Researcher: The target is [ribosomal protein bS18]-alanine N-acetyltransferase from Endozoicomonadaceae.

Target sequence: MLSFRDMTEQDLPCVTQLETEASEHPWKARHFEDSLGKSGYICCIASLNEQHVGHGVLMTVADEAHLLIITISKSCQGKGYGKQLLQHLVMQARQNADTLFLEVRESNVSAFNLYLNEGLGEIGRRKNYYPANEHHASEDAIVMALDLSV

Starting minibinder: MTAREKSYRSFKAFLEVFPDLDEEETEIAREILEEWLETSPDPLSFSELRYLASEESGFQFYFPP

Modeller: All structures and binding effects here are computed, and experiments might show something different.

Researcher: What does P65Y do at the binder's C-terminus?

Modeller: It is predicted to be neutral. Proline rests against the target's H25, whereas tyrosine only grazes the target's R30 and H31. The binder's Q60 also leaves the target's Y129, and its P64 loses a backbone hydrogen bond to the target's W27. These contacts may matter little, and the starting design remains the current lead.

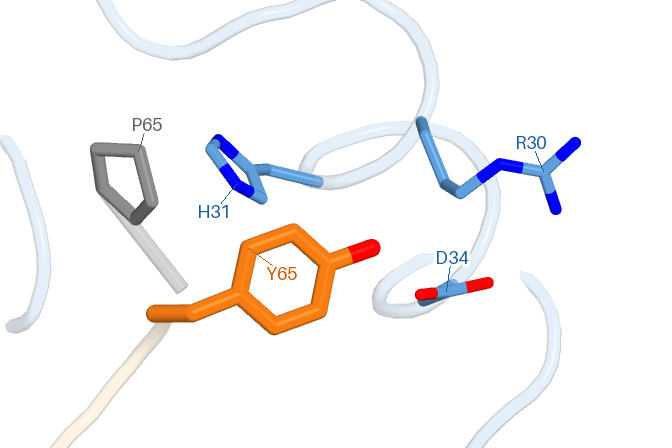
P65Y near the target's R30, H31 and D34, with the old binder overlaid on the new pose, the old side chain gray, the new one orange and target residues blue. Dashes in these pictures mark polar contacts in a single prediction; the text counts only contacts that most of the models share.

Researcher: What about E23P, in the binder's second helix?

Modeller: The calculation favors it, and this variant becomes the current lead. Neither residue has a lasting contact with the target, so the interface doesn't explain the gain. Proline restricts the backbone and often suits the beginning of a helix, so it may steady the binder's own fold.

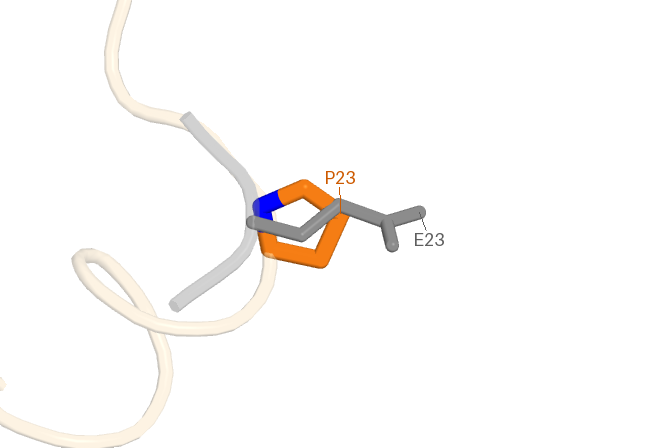
E23P, with no target residue near enough to draw.

Researcher: And Y62R, in the binder's C-terminal loop?

Modeller: That is predicted to bind much more tightly, so it joins E23P in the current lead. Both side chains lie against Y129 and P131 in a target loop. Arginine's long chain and flat, charged tip can cover such rings, and its charge may help, but the unchanged partners leave the size of the gain unexplained.

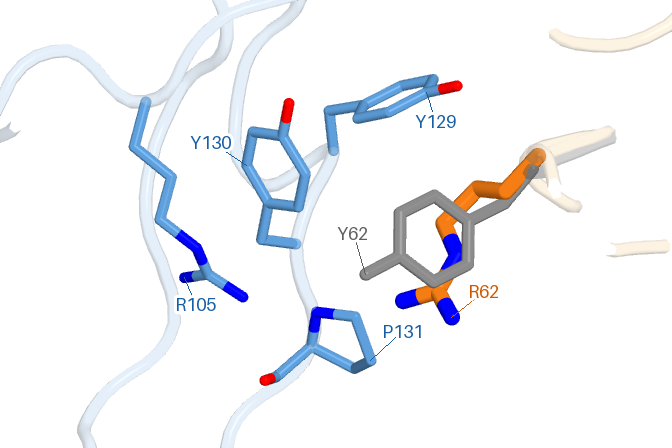
Y62R with the target's R105, Y129, Y130 and P131.

Researcher: How does S47Y, in the binder's third helix, compare?

Modeller: The calculation finds little difference, and serine stays. Tyrosine keeps the backbone hydrogen bond to the target's E64 and the packing on its F101, and reaches its I123 and V143. The binder's S54 and Q60 also gain hydrogen bonds to the target's R126. But serine's side-chain hydrogen bond to E64 disappears, which may offset those additions.

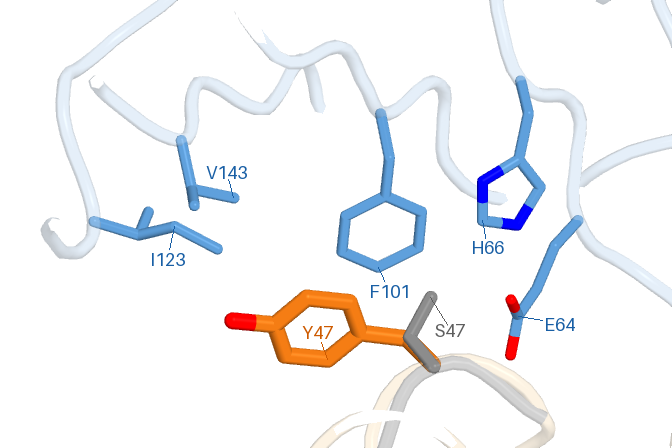
S47Y with the target's E64, H66, F101, I123 and V143.

Researcher: What happens with R50H, one turn along that helix?

Modeller: A large predicted loss, so it is dropped. Arginine forms a salt bridge with the target's E103 and a hydrogen bond with its Y129. Histidine, shorter and mostly uncharged, swaps both for a hydrogen bond to the target's R126, apparently a poor exchange. The binder's F63 also slips off the target's H66, while its P65 meets the target's H31.

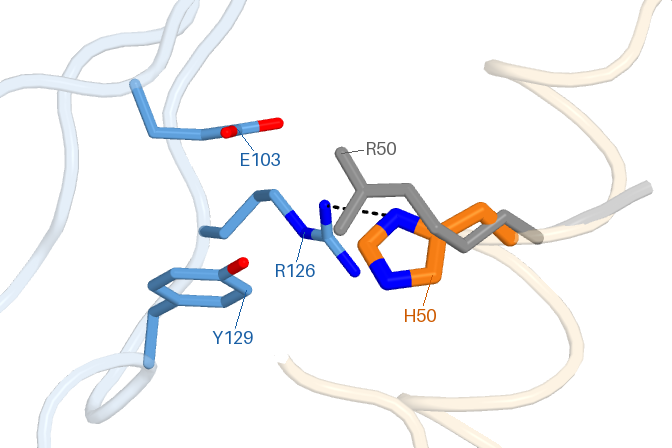
R50H with the target's E103, R126 and Y129.

Researcher: And R9L, in the binder's first helix?

Modeller: It is predicted to bind more weakly, and the current lead stands. Arginine sits against the target's A62 and pairs with its acidic D63, while leucine holds neither. Hydrogen bonds appear from the binder's S54 and Q60 to the target's R126, but seemingly cannot replace the lost salt bridge and packing.

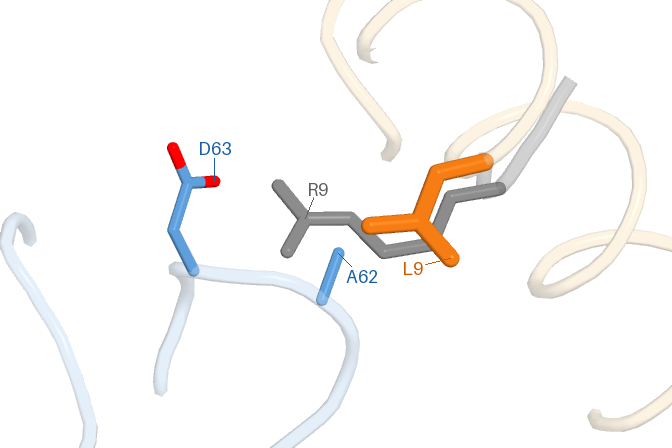
R9L with the target's A62 and D63.

Researcher: How does R50Y fare?

Modeller: The calculation disfavors it, so arginine stays. Tyrosine keeps a hydrogen bond to the target's Y129 but cannot form the salt bridge with its E103. The surroundings shift too: the binder's Y51 reaches E103 and its F59 reaches the target's N128 and Y129, while its Q60 leaves Y129 and its F63 leaves the target's H66. Keeping that hydrogen bond may explain why the penalty is milder than histidine's.

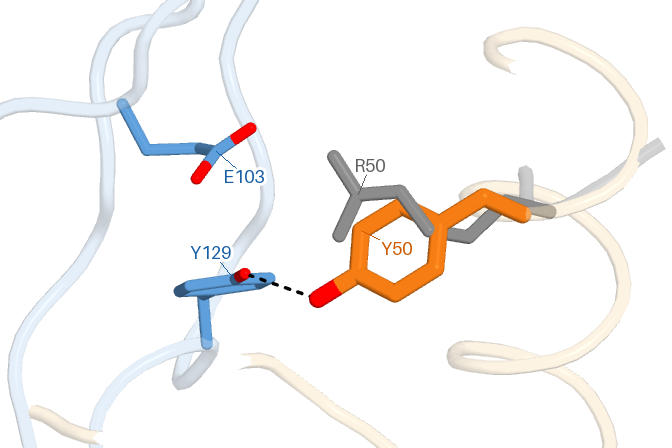
R50Y with the target's E103 and Y129.

Researcher: What about Y51F, next door in the third helix?

Modeller: This is predicted to be neutral and is not carried forward. Both rings lean on the target's R126, and phenylalanine also touches its V143. The tyrosine hydroxyl appears dispensable, and the extra hydrophobic contact brings no evident benefit.

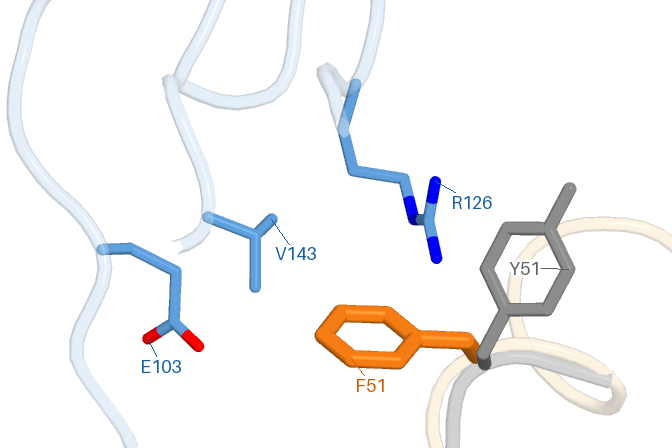
Y51F with the target's E103, R126 and V143.

Researcher: What does F63E do in the C-terminal loop?

Modeller: It is predicted to destabilize the complex severely and is set aside. Phenylalanine nestles against M59, H66 and L68 on the target's strands. With glutamate, no reliable binding pose emerges, so its contacts cannot be described. Placing a charge against this largely hydrophobic patch is probably costly.

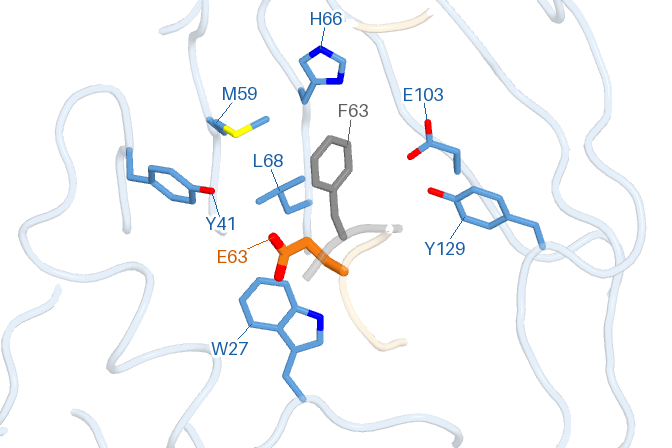
F63E with the target's W27, Y41, M59, H66, L68, E103 and Y129.

Researcher: And F61L, in the same loop?

Modeller: A predicted loss, so phenylalanine stays. It only brushes the target's Y129, and leucine is similarly marginal against the target's R126 and Y129. Such faint contacts don't account for the result. The ring may instead help support the binder's loop.

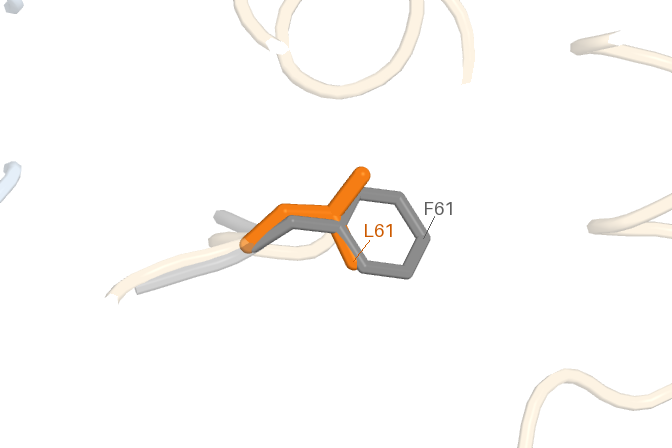
F61L, with no target residue near enough to draw.

Researcher: Where does R50V come out?

Modeller: It is predicted to be strongly deleterious, leaving the current lead in place. Valine loses the links to the target's E103 and Y129 and scarcely reaches its R126. Histidine, tyrosine and valine all give up the salt bridge, and the two that also lose the Y129 hydrogen bond fare worst. That suggests both of arginine's interactions contribute.

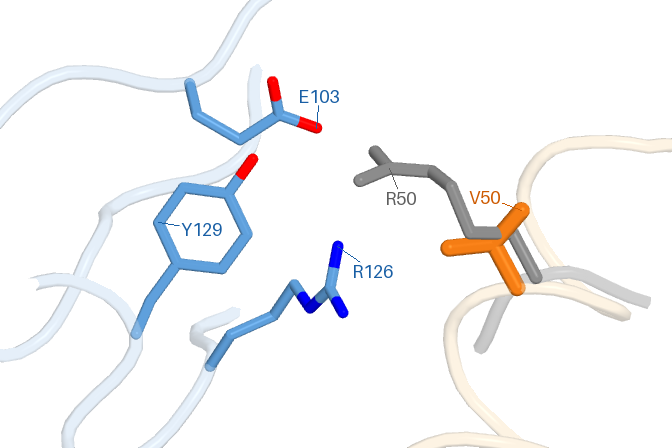
R50V with the target's E103, R126 and Y129.

Researcher: What is the prediction for F63L?

Modeller: It is predicted to be beneficial and enters the current lead alongside E23P and Y62R. Leucine keeps the packing on the target's M59, H66 and L68. It also restores a backbone hydrogen bond to the target's Y129 that the starting design had, and the binder's Q60 gains one to the backbone of the target's K127. A smaller hydrophobic side chain may let the loop settle more snugly.

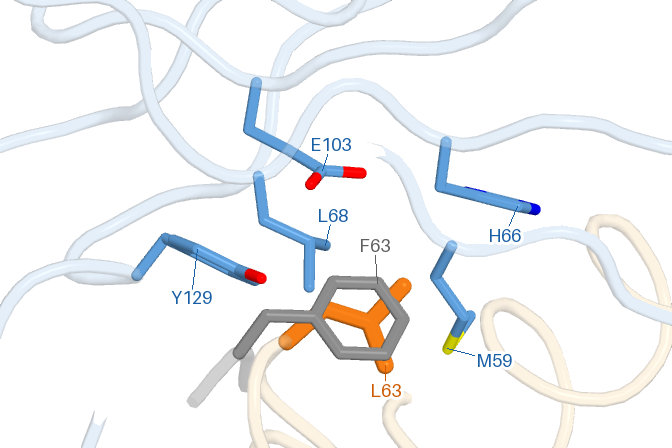
F63L with the target's M59, H66, L68, E103 and Y129.

Researcher: How about Y51K?

Modeller: Predicted binding is about the same, and tyrosine is retained. Lysine gives up the ring's contact with the target's R126 and finds no steady partner. Together with Y51F, this suggests that the binder's position 51 contributes little, even though it touches the target.

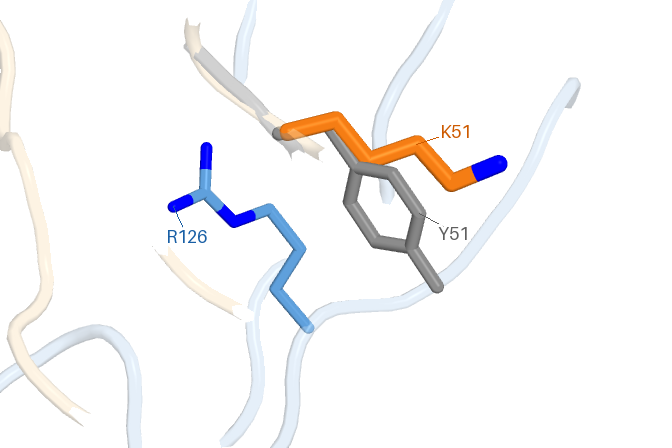
Y51K with the target's R126.

Researcher: What follows from F61A?

Modeller: It is predicted to bind far more weakly and is not kept. The light touch on the target's Y129 vanishes, and the binder's neighboring Q60 loses both its packing on Y129 and its hydrogen bond to the target's K127 backbone. With alanine costing more than leucine, I infer that bulk at 61 holds the loop in shape for its neighbors.

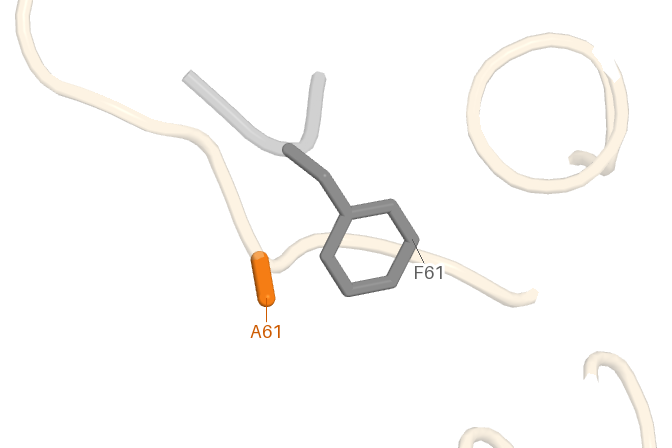
F61A with the old binder overlaid on the new pose and no target residue near enough to draw.

Researcher: And R62D?

Modeller: The calculation strongly disfavors it, so arginine remains. Aspartate leaves the target's P131 and hardly meets its Y129. The binder's Q60 and L63 lose their hydrogen bonds to the target's K127 and Y129, respectively, though its P65 picks up the target's H31. Tyrosine and arginine can both cover the two rings, while a short acid apparently cannot. Length and charge change together here, so their effects can't be separated.

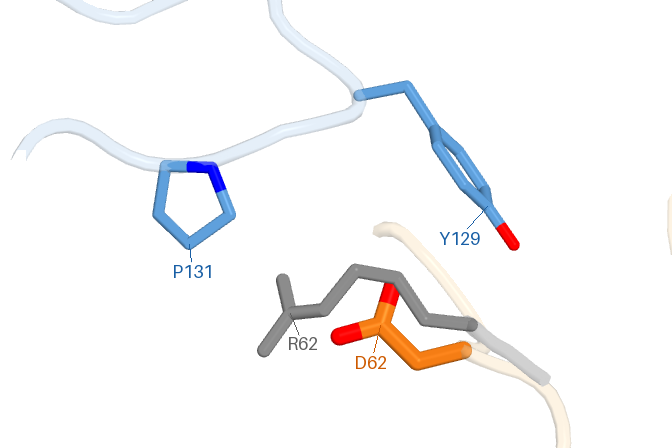
R62D with the target's Y129 and P131.

Researcher: What does L63Q do?

Modeller: It brings a large predicted loss, and leucine stays. Glutamine gives up the packing on the target's M59, H66 and L68 and the backbone hydrogen bond to its Y129, which it now only skims. The binder's Q60 lets go of the target's K127, while its P65 meets the target's H31. Glutamine is uncharged and near leucine in size, so polarity itself is the likely problem, as it may be for glutamate.

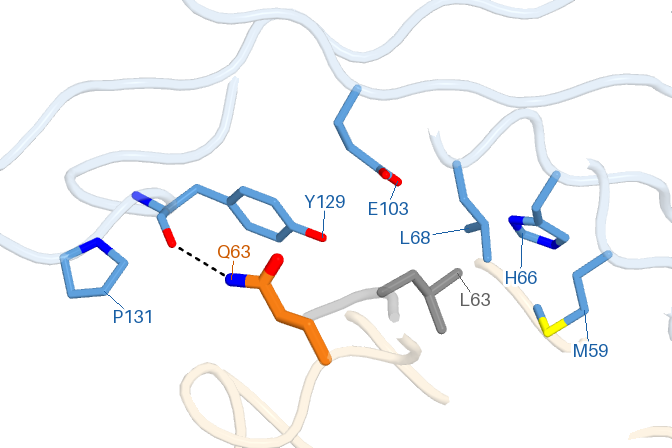
L63Q with the target's M59, H66, L68, E103, Y129 and P131.

Researcher: Which design is best overall?

Modeller: The E23P/Y62R/F63L variant. It is predicted to bind much more tightly than the starting design, with a confidently modelled interface, and Y62R is the largest step.

Final sequence: MTAREKSYRSFKAFLEVFPDLDPEETEIAREILEEWLETSPDPLSFSELRYLASEESGFQFRLPP

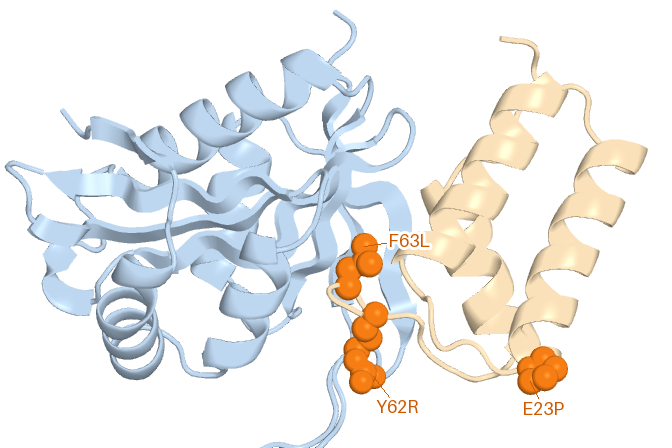
The final complex, with the target pale blue, the binder pale orange and side chains that differ from the start as orange spheres.

Researcher: What does this target want from a binder?

Modeller: The predictions favor hydrophobic cover over the target's strands, flanked by salt bridges. Binder position 63 needs a nonpolar side chain against the target's M59, H66 and L68, with leucine preferred to phenylalanine. The binder's V17 and F46 also lie on the target's M59, and F46 additionally meets its V61, E64 and H66, though neither position is varied here.

Arginine is favored at three binder positions: 50 for the target's E103 and Y129, 9 for its D63, and 62 for its Y129 and P131. Away from direct packing, the calculation prefers a bulky ring at binder position 61 and proline at 23, perhaps for structural support. Binder positions 47, 51 and 65 tolerate the changes tried, without a predicted gain.

The predictions argue against polar or acidic side chains at 63, a short acid at 62, shrinking 61, and giving up either salt bridge. Extra contacts alone do not reliably improve predicted binding.